The target is an EfeO-type cupredoxin-like domain-containing protein, and the chain used here may be only one domain of it. Cupredoxin-like domains are compact folds built mostly from β-strands. The binder is a nanobody, a single antibody domain that reaches its target mainly through three loops, CDR1, CDR2 and CDR3. No binding was measured for anything described here: structures and outcomes alike were computed, and whether any of these designs really binds is unknown. Residues are numbered straight along each chain as shown, not by an antibody scheme.

Target sequence: MVKRALAIAGLALSLTMTQALLAASAWAETPTFTLTFKEDGTFEPQRLEVPAGRFKINLINESKVPVEFESLPLRKEKVLGPGLSSFLVFKISKPGEYPFFDDFHQSVKGTLVVKPAQ

Starting nanobody: EVQLVESGGGVVQPGGSLRLSCAASGSSFIFTRMAWYRQAPGKQRELVALIASDGFTYSADSVKGRFTISRVNAKDTVYLQMNSLRPEDTALYYCYMKRRVDVRSYDYWGQGTLVTVSS

In silico complex, binder last:
Amino acid sequence: MVKRALAIAGLALSLTMTQALLAASAWAETPTFTLTFKEDGTFEPQRLEVPAGRFKINLINESKVPVEFESLPLRKEKVLGPGLSSFLVFKISKPGEYPFFDDFHQSVKGTLVVKPAQ
Amino acid sequence: EVQLVESGGGVVQPGGSLRLSCAASGSSFIFTRMAWYRQAPGKQRELVALIASDGFTYSADSVKGRFTISRVNAKDTVYLQMNSLRPEDTALYYCYMKRRVDVRSYDYWGQGTLVTVSS
Repeated sequence: MVKRALAIAGLALSLTMTQALLAASAWAETPTFTLTFKEDGTFEPQRLEVPAGRFKINLINESKVPVEFESLPLRKEKVLGPGLSSFLVFKISKPGEYPFFDDFHQSVKGTLVVKPAQ
Repeated sequence: EVQLVESGGGVVQPGGSLRLSCAASGSSFIFTRMAWYRQAPGKQRELVALIASDGFTYSADSVKGRFTISRVNAKDTVYLQMNSLRPEDTALYYCYMKRRVDVRSYDYWGQGTLVTVSS
């Protein structure tokens, strides 16, 4: 192989590695958000903004009692024991505001704000 | 309409055991959560144990290790196994169901079954 052929192969390898890195980044791009249930019976944030499409919400129970993420229009429910963490994966194509609450602390309301994708 | 029928309450000596049953009846069920609550005289109703639709269970600290909630979905029945009973467990025990139908949620309560732990 002549040095010019190696230089051309080097450029092709650089472009291929760049494309592979972009593809790997796409595979790792599930947007992830956090919802924390606090000791005082509230949760944070009360308005959680997310993109339309596939995303994940980590659920953290910092309290000493059971808590719940519940959304009736999304048909999602997850109960968490004291001090535990879990997650939910969502697939929501339609932007809008989707109410959620903790059924163990019903006076505090939350909103999942689904924004148009990108 | 959903109805909850509790059974298995009674009088037992300290250290004894009881098993409460709660049978749910109705035309069609989509389970989300079932639980046992209790109310002692002069006290507020309190959560004793719950079982979520995904099988997650929780028991209050006052009964942890002594009471076990379980469910047999084929019978639409939830159980509370109560071991090592103490006088402070004396209460009216209520079955609770949170039922989801489409985008609606409904709460159902039984009439209660009395557990007396005689000292």

The site on the target mixes strands and loops. Glu68, Glu70, Glu77 and Asp103 make much of it acidic, with Arg75 and Lys78 as basic exceptions. Between them lie greasy or flat surfaces: Pro66, Leu72, Pro73, Val79, Leu80, Pro82 and Phe104. In the starting model, CDR1 placed Arg33 in salt bridges with Glu68 and Asp103. CDR2 set Leu50, Ala52, Phe56 and Tyr58 against the greasy patches, while Asp54 paired with Lys78. CDR3 contributed Lys98 toward the acids, Arg100 and Asp102 near Arg75 and Glu77, and Val103 and Ser105 near Pro73 and Leu72. Each mutant below was built on the best design up to that point, called the current lead.

The R100E mutant, with its swap in CDR3, was predicted to be strongly deleterious. Arg100 had formed a salt bridge with the target's Glu77 and lain against Arg75. The model gave no reliable placement for Glu100, but an acid here probably suffered from the nearby acidic residues. The starting design remained the current lead.

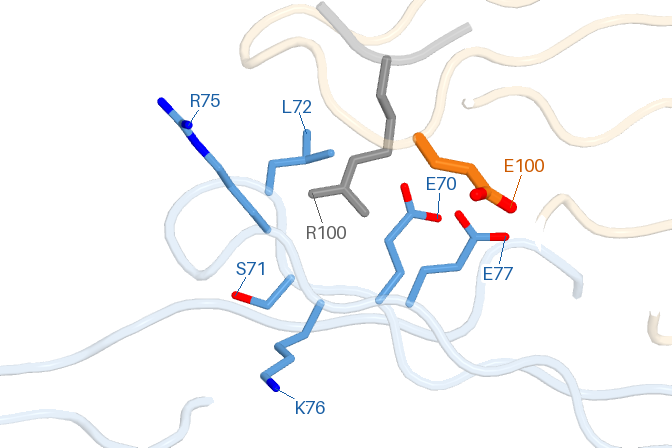
R100E laid onto the earlier design's pose, with the old side chain gray, the new one orange and target residues Glu70, Leu72, Arg75 and Glu77 among those in blue. Here and below, any dashes link polar atoms that lie close in one sampled model; some don't hold up in repeat predictions, and the text doesn't count them.

The T32S/A52T mutant paired a CDR1 swap with a CDR2 swap and ranked below the current lead. Thr32 had no steady contact with the target, whereas Ala52 sat against Val79. Neither new side chain was placed with confidence. The extra bulk of Thr52 beside Val79 may have been unwelcome, but the two swaps were not separated.

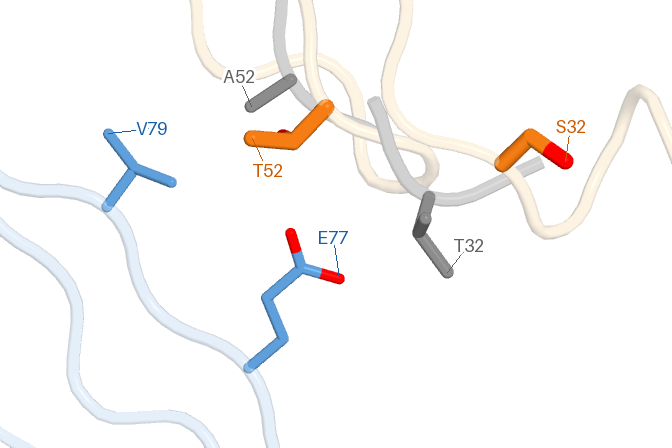
T32S/A52T, shown with target residues Glu77 and Val79.

The R100Y mutant returned to CDR3 and was predicted to be beneficial. Arg100's salt bridge with Glu77 was gone, but Tyr100 hydrogen-bonded to Glu68 and Glu70 and packed against Glu70, Leu72 and Glu77. Nearby, Val103 gained contact with Arg75, while Lys98 lost its packing on Asp103. A plausible reason is that tyrosine offers both a polar hydroxyl and a broad ring, suiting a spot where acids flank a leucine. R100Y became the current lead.

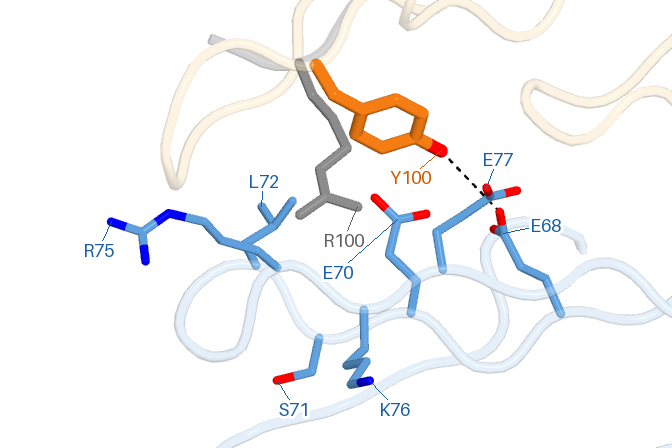
R100Y, shown with target residues Glu68, Glu70, Leu72, Arg75 and Glu77 among those drawn.

The F56M/Y58L mutant replaced two CDR2 aromatics and scored far below the current lead. Phe56 had covered Val79, Leu80 and Gly81, and Tyr58 had rested on Pro66 and Pro82. The replacements had no dependable modelled position. Losing both rings probably hurt, though this mutant could not say which mattered more.

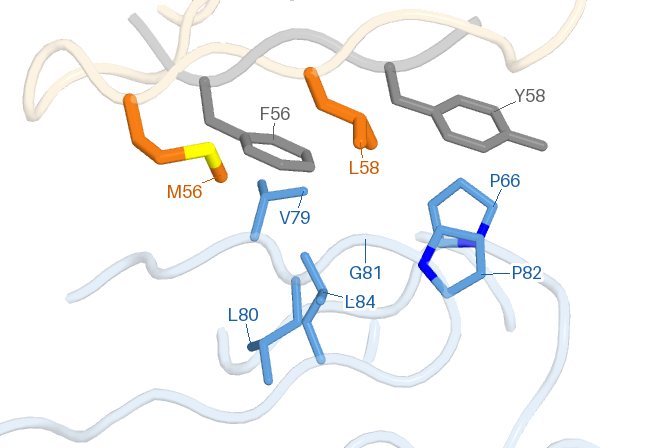
F56M/Y58L, shown with target residues Pro66, Val79, Leu80, Gly81 and Pro82 among those drawn.

The R33H mutant changed CDR1 and was predicted to be strongly deleterious. Arg33 had bridged Glu68 and Asp103 while packing on Phe104. His33 could not be placed confidently. Histidine is shorter and often uncharged near neutral pH, so it was probably a weak substitute between two acids.

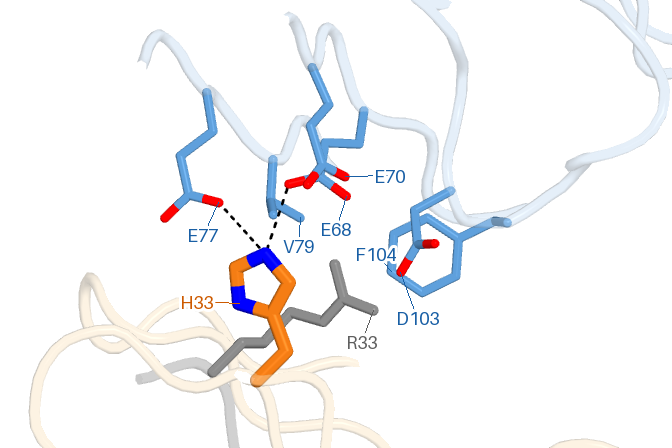
R33H, shown with target residues Glu68, Asp103 and Phe104 among those drawn.

The V103F mutant, in CDR3, ranked below the current lead. Phe103 kept the contacts Val103 had made with Pro73 and Arg75. The losses lay elsewhere: Tyr100 no longer hydrogen-bonded to Glu68, and Asp102 lost its salt bridge with Arg75. The larger ring may have disturbed its neighbors.

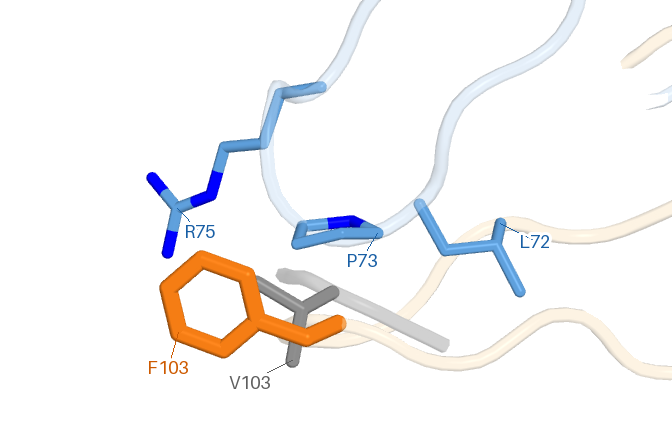
V103F, shown with target residues Leu72, Pro73 and Arg75.

The F56I mutant, a single CDR2 swap, scored far below the current lead. Phe56 had lain across Val79, Leu80 and Gly81, and no trustworthy pose emerged for Ile56. Isoleucine is greasy too, so the likely loss was the reach and flat face of the aromatic ring.

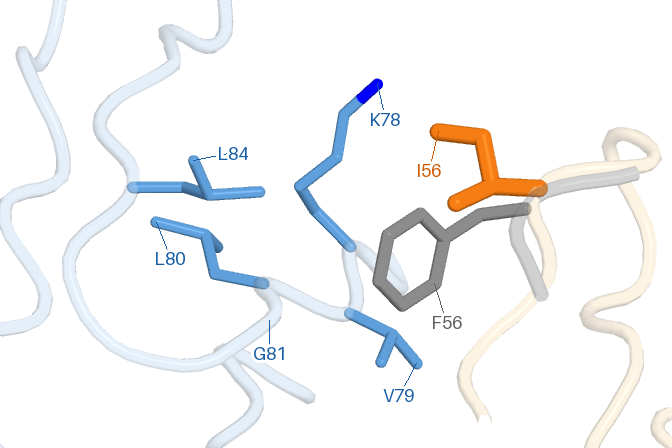
F56I, shown with target residues Val79, Leu80 and Gly81 among those drawn.

The Y96N mutant, at the start of CDR3, was predicted to be strongly deleterious. Tyr96 made only glancing contact with the target's Asp103, and Asn96 was not placed reliably. So thin a contact does not explain so large a drop. Tyr96 may matter more to the nanobody's own structure, but the contacts cannot show that.

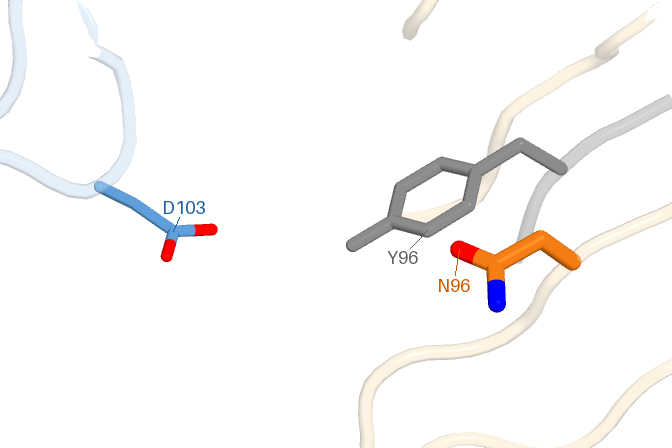
Y96N, shown with target residue Asp103.

The F56L mutant, in CDR2, scored below the current lead. Leu56 was left with a light touch on Val79, where Phe56 had also covered Leu80 and Gly81. The smaller, ring-free side chain probably covered too little of this greasy patch.

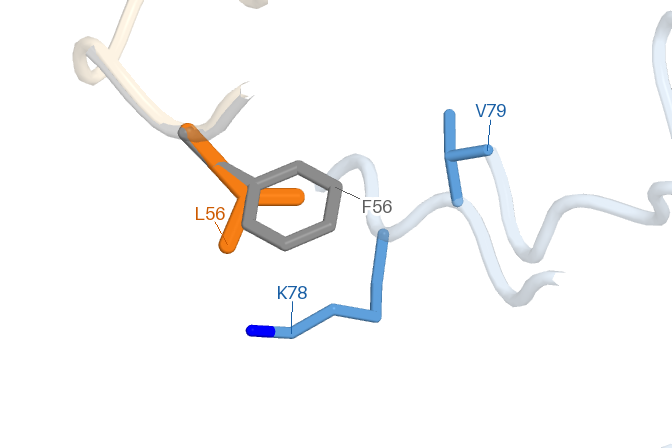
F56L, with the old binder laid onto the new pose and target residues Lys78 and Val79 shown.

The A52I mutant, also in CDR2, ranked far below the current lead. Ala52 had made a small, close contact with Val79. Ile52 had no confident position. It is greasy like alanine but much bulkier, so a lack of room is the likeliest explanation.

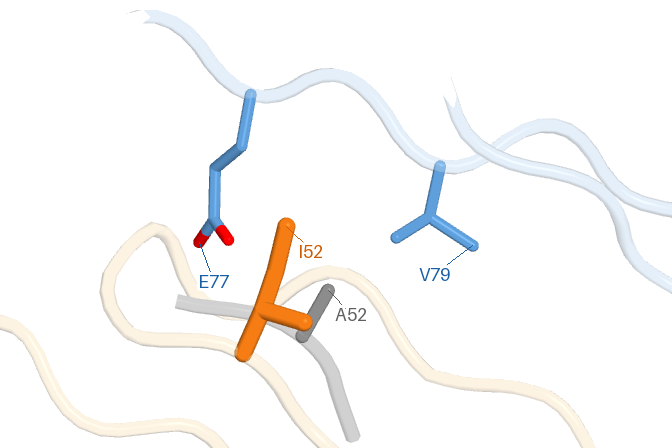
A52I, shown with target residues Glu77 and Val79.

The V103L mutant, in CDR3, was predicted to be strongly deleterious. Val103 had packed on Pro73 and Arg75, and the model could not settle where Leu103 would go. Leucine is only slightly larger than valine, so size may have contributed, but the contacts do not account for the scale of the drop.

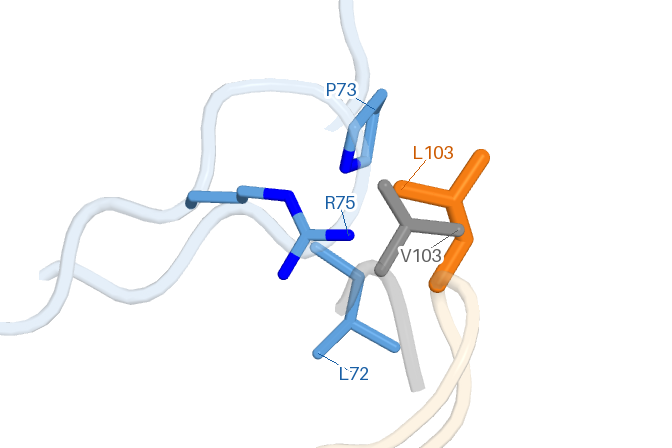
V103L, shown with target residues Leu72, Pro73 and Arg75.

The Y58W mutant, in CDR2, ranked below the current lead. Trp58 still packed on Pro66 and Pro82, as Tyr58 had, but Phe56 lost its contact with Leu80. The bigger ring system kept the local contacts, perhaps at its neighbor's expense.

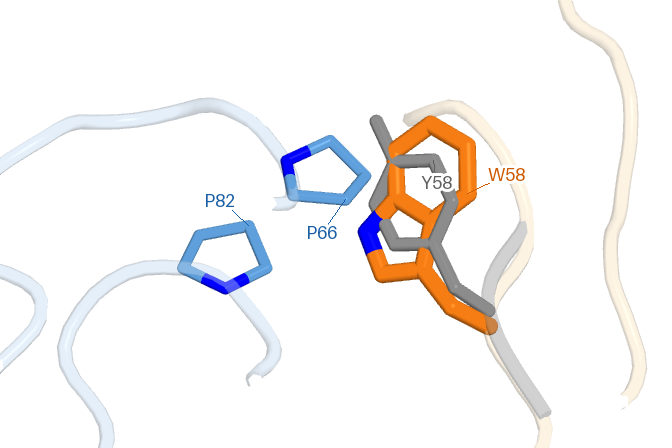
Y58W, shown with target residues Pro66 and Pro82.

The S105R mutant, late in CDR3, was predicted to be beneficial. Ser105 had only brushed Glu70 and Leu72. Arg105 formed salt bridges with Glu70 and Asp103 and packed on Leu72, and Lys98 gained salt bridges with Glu68, Glu70 and Glu77. In exchange, hydrogen bonds from Ser53 to Glu77 and from Tyr100 to Glu68 disappeared. A long, positively charged side chain plausibly suited this acidic area. S105R joined R100Y in the current lead.

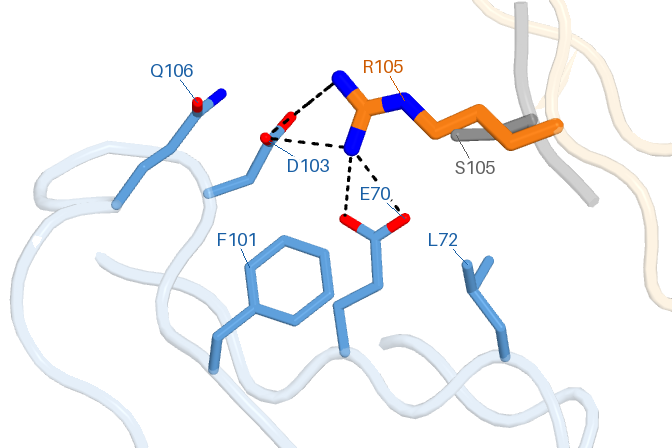
S105R, shown with target residues Glu70, Leu72 and Asp103 among those drawn.

The Y58A mutant, in CDR2, scored far below the current lead. Tyr58 had packed on Pro66 and Pro82, while Ala58 had no steady contact with the target. Removing nearly the whole side chain probably left the two prolines uncovered.

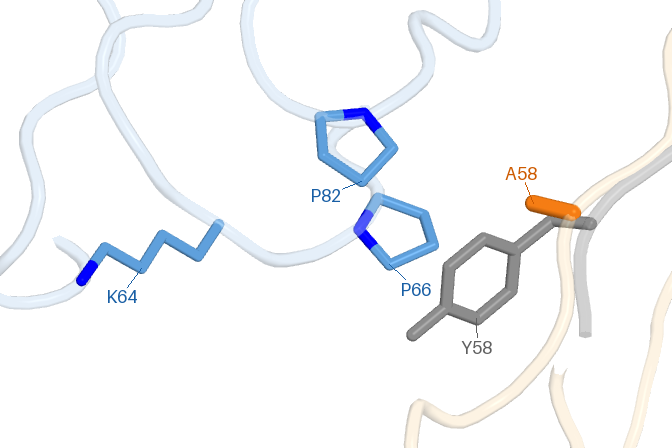
Y58A, shown with target residues Lys64, Pro66 and Pro82.

The K98Y mutant, in CDR3, was predicted to be deleterious. Lys98 had formed salt bridges with Glu68, Glu70, Glu77 and Asp103, and Tyr98 kept only a hydrogen bond to Glu68. A neutral side chain probably could not replace a positive charge amid four acids.

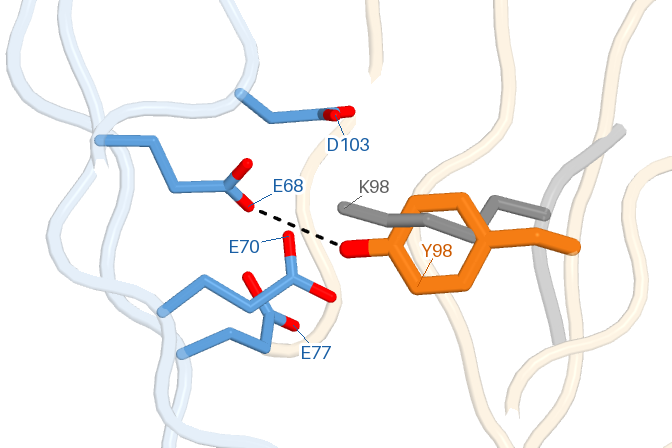
K98Y, shown with target residues Glu68, Glu70, Glu77 and Asp103.

The Y58D mutant, in CDR2, ranked far below the current lead. It put a small charged group where Tyr58 had rested on Pro66 and Pro82, and Asp58 had no reliable pose. An acid has neither the ring nor the greasy surface to cover prolines, which probably explains the drop.

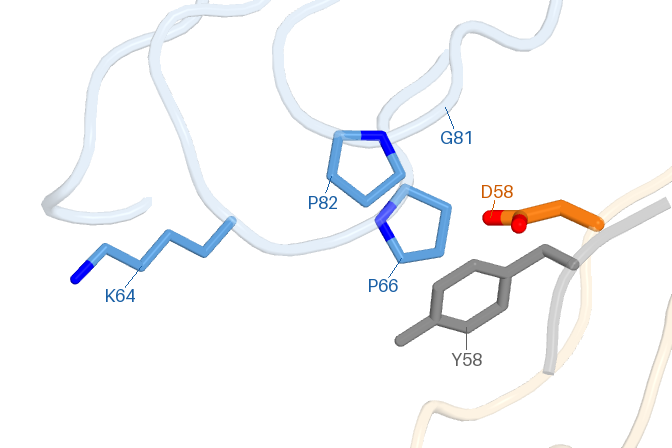
Y58D, shown with target residues Lys64, Pro66, Gly81 and Pro82.

The D54L/D102F mutant joined a CDR2 swap to a CDR3 swap and was predicted to be strongly deleterious. Asp54 had touched Lys78 lightly, and Asp102 had formed a salt bridge with Arg75. Neither replacement was placed with confidence. Removing two acids that faced basic target residues probably hurt, but their shares are unknown.

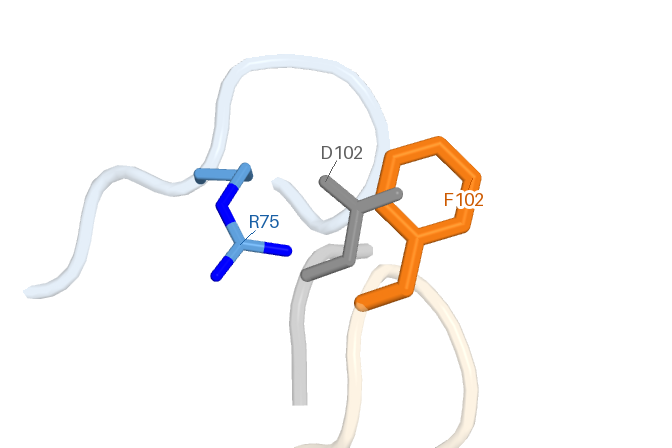
The D102F swap from this mutant, shown with target residue Arg75.

The I30R/V103T mutant paired a CDR1 swap with a CDR3 swap and ranked above the current lead. Neither Ile30 nor Arg30 made steady contact with the target. Thr103 kept Val103's packing on Pro73 and Arg75 and added Leu72. Threonine is close to valine in size, which may be why it fitted, but the gain cannot be assigned to either swap. Both were carried forward.

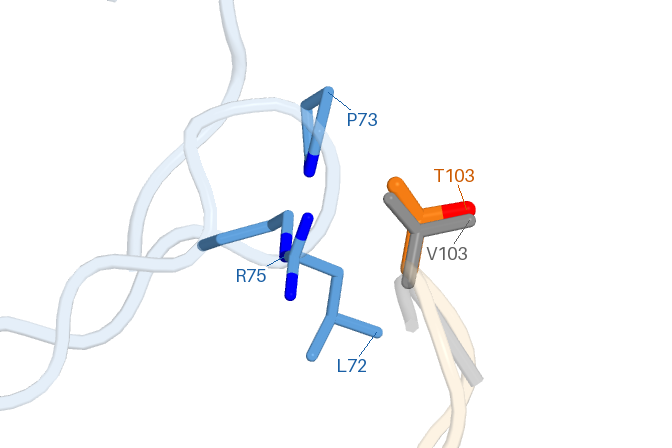
The V103T swap from this mutant, shown with target residues Leu72, Pro73 and Arg75.

This last mutant was the best design overall. It carried I30R, R100Y, V103T and S105R, and was predicted to rank far above the starting nanobody, with moderate confidence in its modelled interface.

Final nanobody: EVQLVESGGGVVQPGGSLRLSCAASGSSFRFTRMAWYRQAPGKQRELVALIASDGFTYSADSVKGRFTISRVNAKDTVYLQMNSLRPEDTALYYCYMKRYVDTRRYDYWGQGTLVTVSS

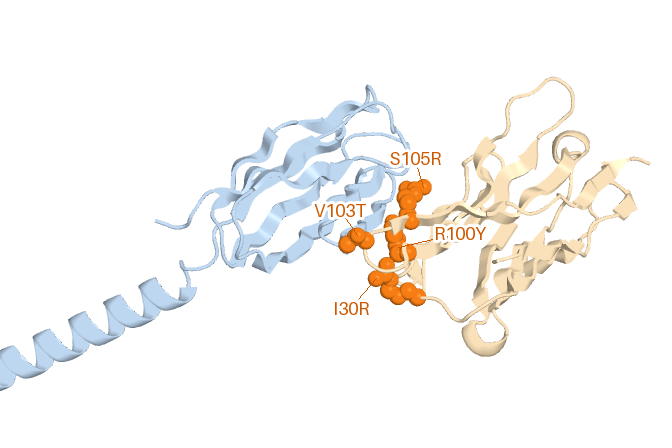
The whole final complex, with the target pale blue, the binder pale orange and the side chains that differ from the start as orange spheres.

For this target, the predictions favored positive charge facing the acidic cluster of Glu68, Glu70, Glu77 and Asp103: Arg33, Lys98 and Arg105 filled that role. Charge was not the whole story, since Tyr100 outranked arginine there and glutamate fared badly. Phe56 was best left alone, as leucine and isoleucine both lost ground over Val79 and Leu80. Tyr58 was favored over tryptophan, alanine and aspartate against Pro66 and Pro82. Position 52 appeared to want something small: isoleucine failed clearly, and threonine was tested only alongside another swap. Position 103 accepted threonine, within a pair, but not phenylalanine or leucine. Keeping Asp54 and Asp102 opposite Lys78 and Arg75 looked sensible, though they were only replaced together. Tyr96 was also worth keeping, for reasons the contacts leave open.